Side-chain changes in a minibinder designed against an RNA-binding protein

The target was an RNA-binding protein, or possibly one domain of it, with the sequence: MPSSWPPAPIGSTKKGKPPLPQAETTHGASAHVLPDDAIARERGPLRRCIVTRQTLPKEQMIRFVIGPMRELVPDPGGRLPGRGLWLVARDDVLRKALKQGAFAKAARGSVGVPGDLGALIVSALRQRVLDFLGFARRSGEAVAGREAVLDWLRHDKVALLIQASDGSPAERSRLLGGRTEGLEFPVLTPLTAAELGGVFGRERAVHVAVSPGRMVSSLQAETARLAGFVAV

The starting minibinder had the sequence: MSDRLRLEFVLLFLEFMREKERIKYIFSPLSDDDKKERDEKREEALDKILEKYLKKFFKIIDEKDKKAYEKWFRKVFEEFFRDFRRR

In silico complex, binder last:
């Protein structure tokens, strides 16, 4: 491979780059070191969907950017450079965007949409949930299996409950003693038993509990976005 | 770019972004001690991931397009390191 591709070292960074001047924008404005207009356009917690025109928190949406050769690139982490195109994180909204050519319209030009874009988004969101669960497991903030989860429930250690999407309704109901309301924590079902099991080194896991900790908000946000594309 | 190559590029790019994000969690500050050493290890890990993925991208990017992709990857890299800088 040509060596003309090394990344710029942090220490050789440019006039517009962040922490050298540490333009932590001491004002609420984007007068910090970055190209102001580019950064200002991405500021704030709210974004407008190019299809529904709703303005919602970024955490409920999927960002897309246009790559160098006009590729449409999903950006579920929100970290890619360039102007973002935003959709509400729902399958019906994505289908409308594709049917109506909303990406090309918003990008004011041709856009190369990858085949199976919906499947790409689902796969990316599933992987993000699985990664955050893996981090929670390693830090001792998640357990799998009926007995372990019941133990955590009895000791009020549960901030989030995840149940397998392909588990039987009876199996899911038995864990909670039939309760479906008044719970002190959200209950989410975005992943299969095989996927959950894989995080914990098992073939299957139907029940996963997450304790209060730094992964809960990430897990809730990512799981909620995934739920917009996954039936159940 | 054909639909197959476009899909391959997006899949590869999503994988690259996932590995970048993973570094953020592995090398995030857990305490104040040894920040300089931790920052150096984080930078080394990122350089290795970038080198690995640039090789993979070179297999699917036409020679005439390499400069545009290189410029874009530099911006991606700058955004990643900006998130890790403090003080």
């Amino acid at each position: 491979m040509p060596s003309s591709w090394p990344p710029a070292p942090i220490g050789s960074t440019k006039k517009g780059k962040p922490p050298l001047p540490q333009a932590e924008t001491t004002h609420g404005a984007s007068a910090h070191v970055l190209p102001d207009d580019a950064i200002a356009r991405e500021r704030g917690p709210l974004r407008r969907c190019i299809v529904t025109r709703q303005t919602l928190p970024k955490e409920q949406m999927i960002r897309f950017v246009i790559g160098p050769m006009r590729e449409l690139v999903p950006d579920p982490g929100g970290r890619l450079p360039g102007r973002g195109l935003w959709l509400v994180a729902r399958d019906d909204v994505l289908r409308k965007a594709l049917k109506q050519g909303a990406f090309a319209k918003a990008a004011r030009g041709s856009v190369g949409v990858p085949g199976d874009l919906g499947a790409l988004i689902v796969s990316a969101l599933r992987q993000r949930v699985l990664d955050f669960l893996g981090f929670a497991r390693r830090s001792g903030e998640a357990v799998a299996g009926r007995e372990a989860v019941l133990d955590w429930l009895r000791h009020d250690k549960v901030a989030l409950l995840i149940q397998a999407s392909d588990g039987s309704p009876a199996e899911r109901s038995r864990l909670l003693g039939g309760r479906t309301e008044g719970l002190e924590f959200p209950v989410l079902t975005p992943l299969t038993a095989a996927e959950l099991g894989g995080v914990f080194g098992r073939e299957r896991a139907v029940h996963v509990a997450v304790s209060p900790g730094r992964m809960v908000s990430s897990l809730q946000a990512e799981t909620a976005r995934l739920a917009g594309f996954v039936a159940v | 770019m054909s639909d197959r190559l476009r899909l391959e590029f997006v899949l590869l790019f999503l994988e690259f972004m996932r590995e970048k994000e993973r570094i953020k969690y592995i090398f995030s500050p857990l305490s104040d001690d040894d920040k300089k050493e931790r920052d150096e290890k984080r930078e080394e890990a990122l350089d290795k991931i970038l080198e690995k993925y640039l090789k993979k991208f070179f297999k699917i990017i036409d020679e005439k397009d390499k400069k545009a992709y290189e410029k874009w990857f530099r911006k991606v890299f700058e955004e990643f390191f900006r998130d890790f800088r403090r003080r």

All structures and effects described here were computed, and none was confirmed by experiment.

The first round put lysine in place of Phe58, a residue of the binder's second helix that lay against the target's Pro2 and Trp5. Predicted binding was weaker, and the starting design remained the working design. The variant could not be placed reliably on the target, perhaps because a flexible, charged chain was a poor substitute for an aromatic ring beside tryptophan.

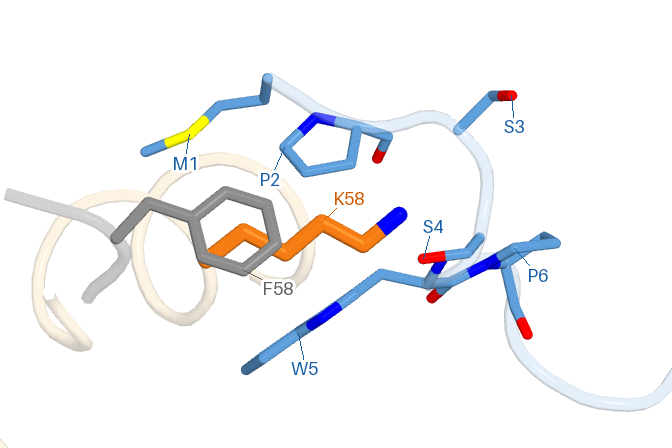
Lysine in place of Phe58, overlaid on the earlier pose near the target's Pro2 and Trp5, with the old side chain gray, the new one orange and target residues blue. In every panel, a dashed line is a polar contact in that particular model; a bond that most other predictions lack is treated as absent in the text.

The second round tried tryptophan in place of Glu70, in the third helix, which touched the target's Ser4 and Trp5 and hydrogen-bonded to the Trp5 backbone. The change was predicted to diminish binding and was dropped. No dependable arrangement of the complex emerged; the bulky indole probably could not reproduce the carboxylate's hydrogen bond.

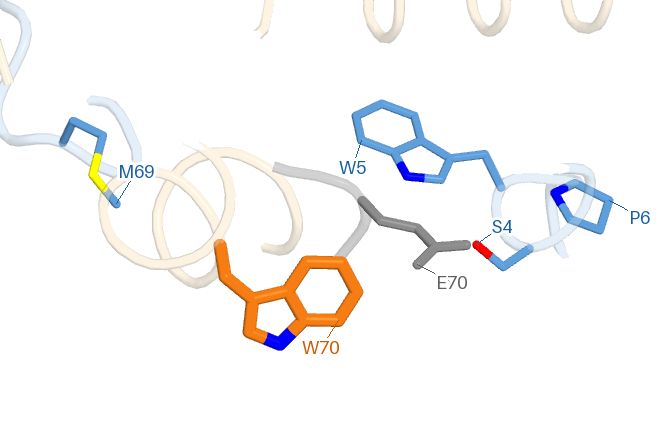
Tryptophan in place of Glu70, overlaid on the earlier pose near the target's Ser4 and Trp5.

Next came proline in place of Lys67, which sat early in the third helix without lasting contact with the target. This was predicted to stabilize the complex, and the variant became the working design. The binder shifted, but proline also stayed clear of the target, so direct contacts did not explain the gain. It may have restrained the backbone near the start of the helix.

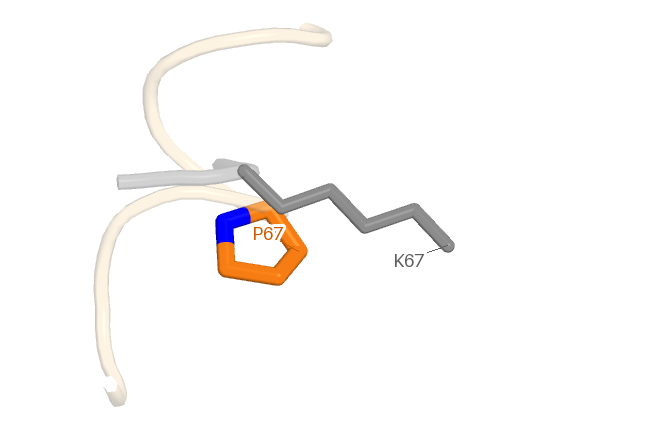
Proline in place of Lys67, with no target residue near enough to be drawn.

The fourth round placed phenylalanine at Tyr25, in the first helix, which rested against the target's Phe132, Phe135 and Met215. Predicted binding weakened, and tyrosine was kept. The binder moved, yet the new ring met the same partners, leaving the cost of removing the hydroxyl unexplained.

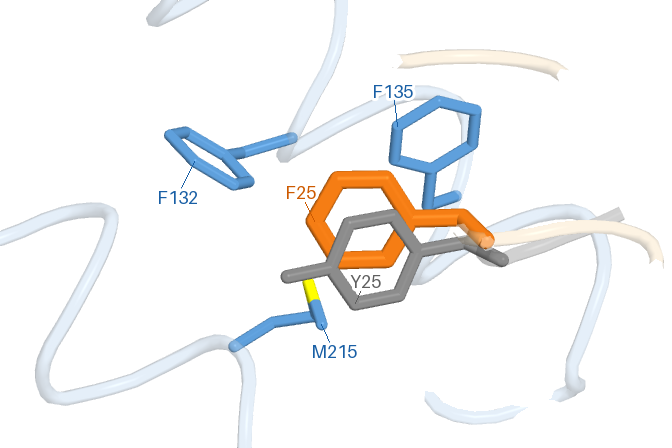
Phenylalanine in place of Tyr25 beside the target's Phe132, Phe135 and Met215, with the old binder overlaid on the new pose.

Glycine was then tried in place of Phe81, a third-helix residue with no consistent partner on the target. The change was predicted to destabilize the complex and was discarded. Glycine found no partner either, and as the binder shifted, its distant Arg6 lost contact with the target's Glu71 and a hydrogen bond to the Gly112 backbone. The ring may have supported the binder's own fold.

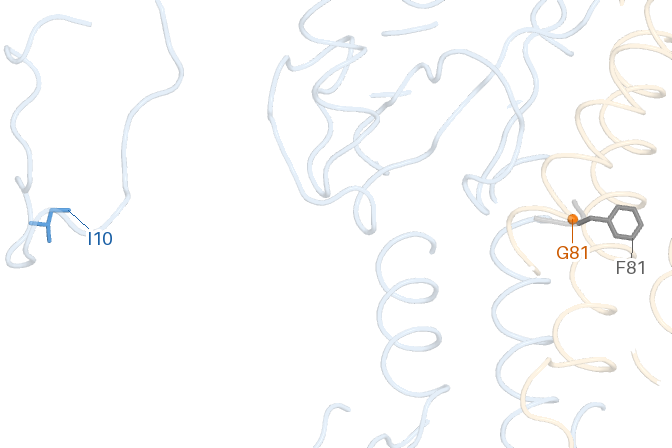
Glycine in place of Phe81, near the target's Ile10.

The sixth round put glutamate in place of Arg18, in the first helix, which touched the target's Gln127 and formed a salt bridge with Asp131. Predicted binding was weaker, so arginine stayed. Glutamate reached only Gln127, while the binder's Arg22 and Tyr25 lost hold of the target's Phe135 and Met215, respectively. Turning attraction to Asp131 into repulsion probably displaced this stretch of helix.

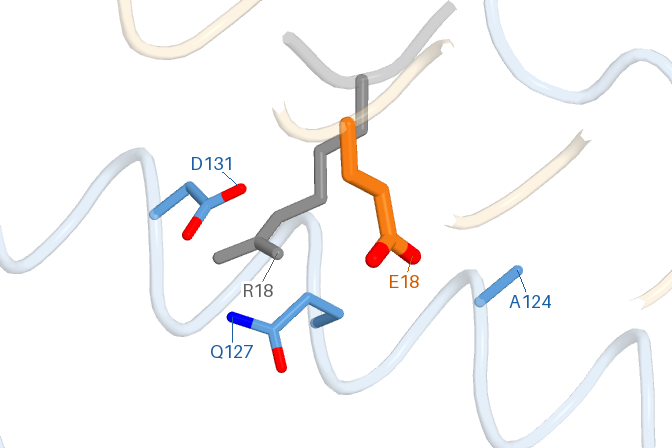
Glutamate in place of Arg18, beside the target's Gln127 and Asp131.

The seventh round introduced phenylalanine in place of Trp72, which lay against the target's Gly67 and Pro68 from the third helix. It was predicted to boost binding and joined Pro67 in the working design. The new ring kept only Pro68, but the binder resettled, bringing its Met17 against the target's Asp75 and its Phe77 against Pro6. The smaller ring may have allowed a better overall fit, although Arg6 lost its hydrogen bond to the target's Gly112 and the binder's Lys20 approached the like-charged Arg79.

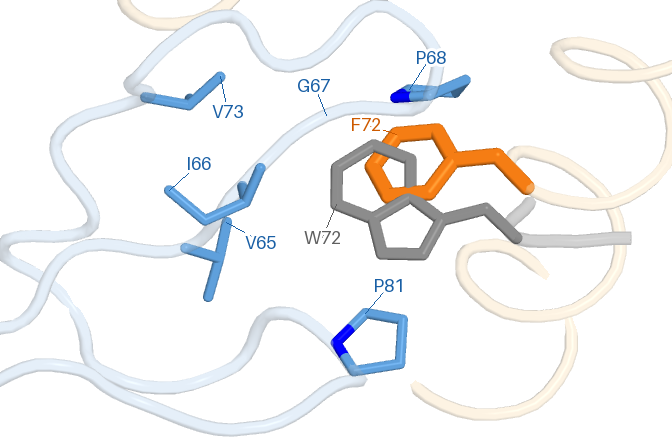
Phenylalanine in place of Trp72, beside the target's Gly67 and Pro68.

The eighth round put isoleucine in place of Phe58, which by then touched only the target's Trp5. Predicted binding was much weaker, and the change was rejected. The binder's position became uncertain, as it had with lysine. Together the two variants suggested that this site needed a broad aromatic face and that hydrophobicity alone was insufficient.

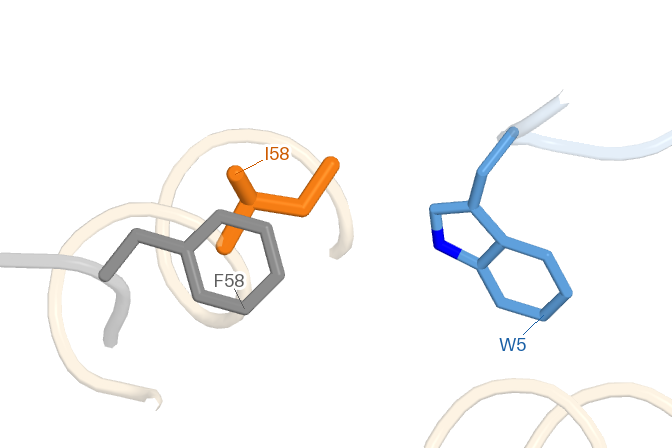
Isoleucine in place of Phe58, beside the target's Trp5.

Methionine was next tried in place of Ser28, at the end of the first helix, which only grazed the target's Arg214. This was predicted to diminish binding and was not retained. Methionine lay against Arg214, and the binder's Glu21 gained a salt bridge to the target's Arg128, but the recently acquired contacts of Met17 and Phe77 disappeared. The longer side chain may have gained local packing at the expense of the wider fit.

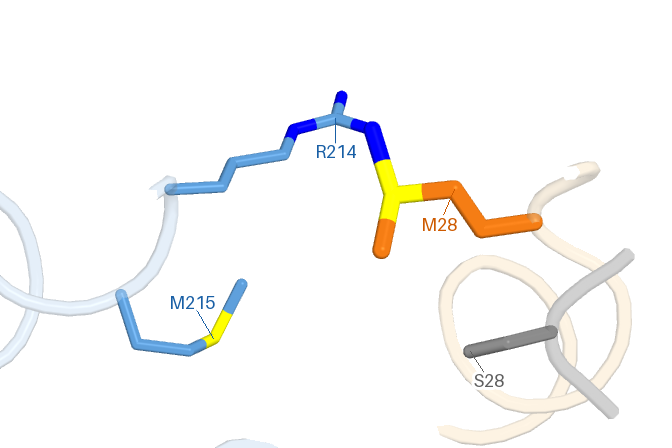
Methionine in place of Ser28, beside the target's Arg214 and Met215.

The tenth round put phenylalanine in place of Tyr69, a third-helix residue that rested on the target's Pro68, Met69 and Glu71 and hydrogen-bonded to the last of these. The change was predicted to destabilize the complex severely and was dropped. No reliable binding position was found. Since only the hydroxyl had been removed, its bond to Glu71 was probably an important anchor.

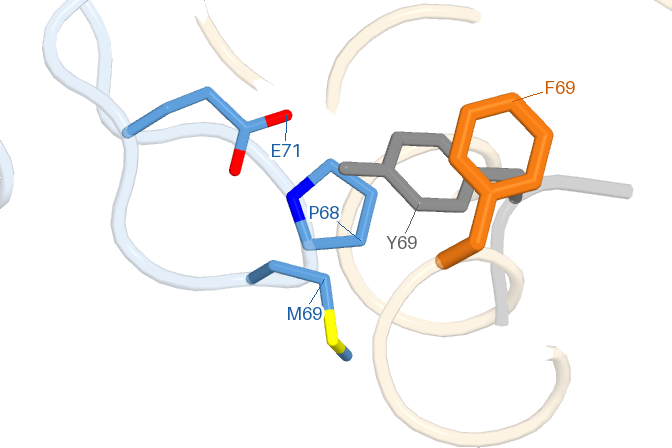
Phenylalanine in place of Tyr69, overlaid on the earlier pose near the target's Pro68, Met69 and Glu71.

The following round tested threonine in place of Phe77, the third-helix residue lying against the target's Pro6. Predicted binding was far weaker, and phenylalanine remained. Threonine merely brushed Pro6 and Ala8, and the shifted binder lost the contacts of its Met17 with Asp75 and its Phe80 with Leu80. A short polar side chain apparently could not fill the ring's space.

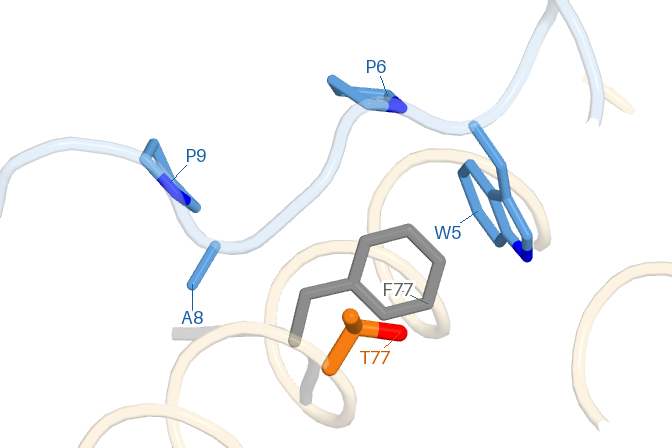
Threonine in place of Phe77, near the target's Pro6 and Ala8.

In the twelfth round, leucine took the place of Phe81, which now touched the target's Pro9. This was predicted to diminish binding sharply and was discarded. The variant had no well-defined placement. Because glycine had been unfavorable even when this position lacked a steady partner, the ring may have mattered for the binder's internal packing as well as for meeting Pro9.

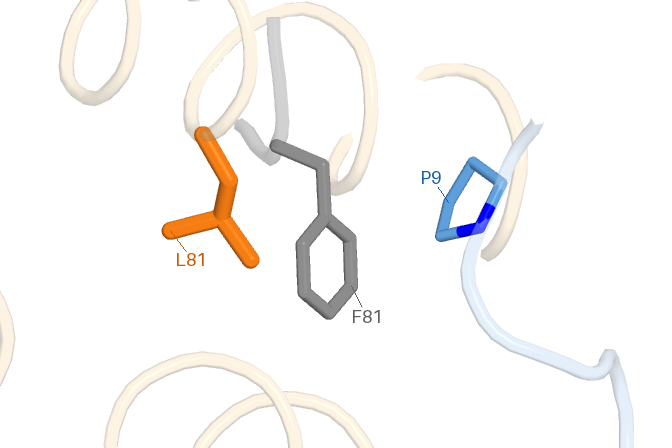
Leucine in place of Phe81, overlaid on the earlier pose near the target's Pro9.

Asparagine was then put in place of Arg74, in the third helix, which had only a glancing contact with the target's Trp5. Predicted binding was much weaker, and arginine was kept. The complex could not be modelled with confidence, an effect that so marginal a contact did not readily explain. Asparagine's poorer tendency to form helices may have contributed.

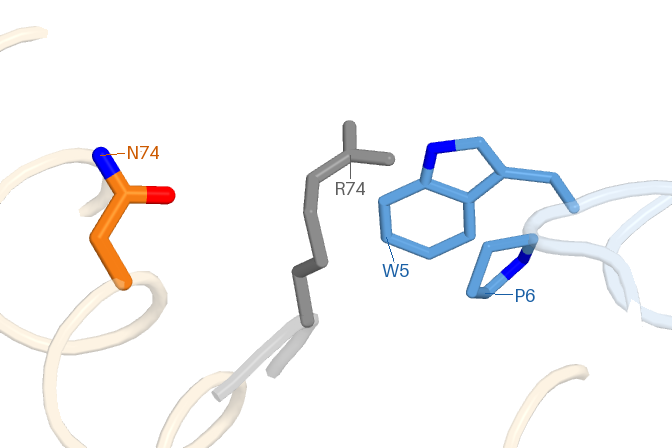
Asparagine in place of Arg74, near the target's Trp5 and Pro6.

The fourteenth round tried phenylalanine in place of Asp65, which touched the target's Met69 from the start of the third helix. The change was predicted to destabilize the complex greatly and was rejected. The binder's placement was again unresolved. Although methionine often suits an aromatic neighbor, the ring may have been too large here, or aspartate may have helped shape the beginning of the helix.

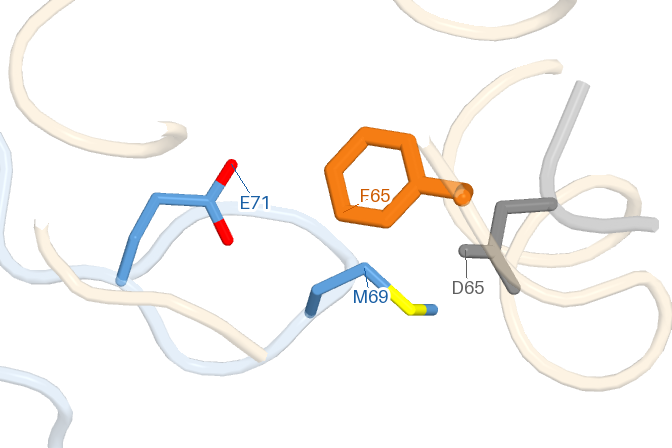
Phenylalanine in place of Asp65, overlaid on the earlier pose near the target's Met69 and Glu71.

The fifteenth round put threonine in place of Phe9, in the first helix, which lay against Glu71 on a strand of the target. Predicted binding was far stronger, and the variant became the working design. Threonine hydrogen-bonded to Glu71, probably suiting the carboxylate better than a nonpolar ring had. The binder also shifted: its Met1, Val10 and Phe13 gained contacts with the target's Met69, Glu71 and Pro68, respectively, while Val10 left Pro74, Phe13 left Leu80 and Leu14 left Pro76. This rearrangement may have supplied part of the gain.

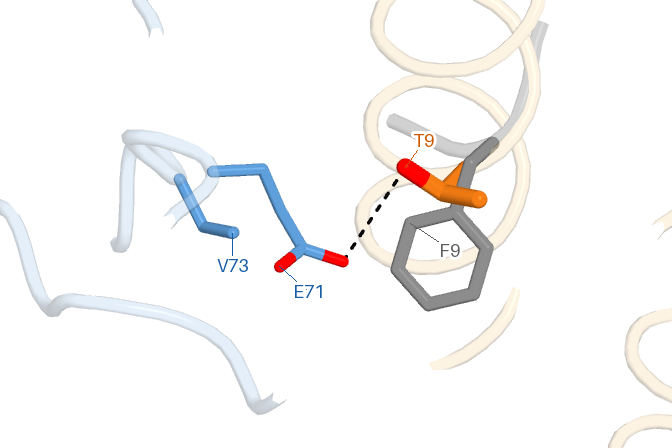
Threonine in place of Phe9, beside the target's Glu71 and Val73.

The best design overall carried Thr9, Pro67 and Phe72. Its interface was modelled with confidence, and its predicted binding was far stronger than at the start. Its sequence was: MSDRLRLETVLLFLEFMREKERIKYIFSPLSDDDKKERDEKREEALDKILEKYLKKFFKIIDEKDKPAYEKFFRKVFEEFFRDFRRR

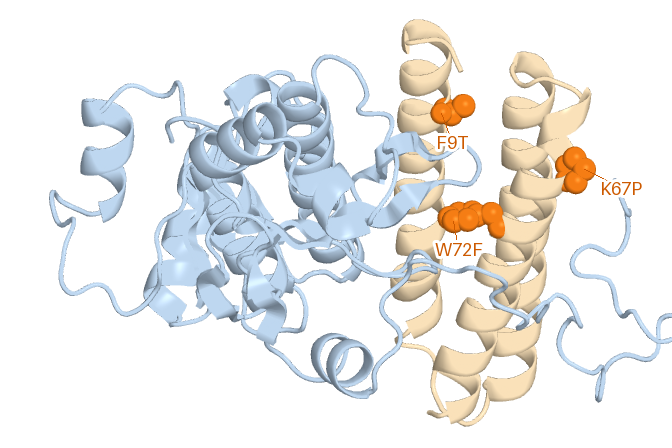
The whole final complex, with the target pale blue, the binder pale orange and the changed side chains as orange spheres.

The predictions favored a binder that offered hydrogen-bond donors to the target's Glu71, through Thr9 and Tyr69, and a positive charge to Asp131, through Arg18. Hydrophobic residues of the first helix carried much of the remaining interface: Leu7 and Leu11 met the target's Leu120, Val10 met Pro114, and Phe13 met Val73. Tyrosine was preferred to phenylalanine at binder position 25, against Phe132, Phe135 and Met215, while phenylalanine was preferred to tryptophan at position 72, which finally lay against Pro68, Leu80 and Pro81.

Away from the final contacts, the predictions favored proline at binder position 67 and the retention of Phe58, Glu70, Arg74, Phe77 and Phe81. They argued against exchanging those phenylalanines for the nonaromatic residues tried, adding bulk at positions 28, 65 or 70, placing a negative charge opposite the target's Asp131, or removing the hydroxyl that linked Tyr69 to the target's Glu71.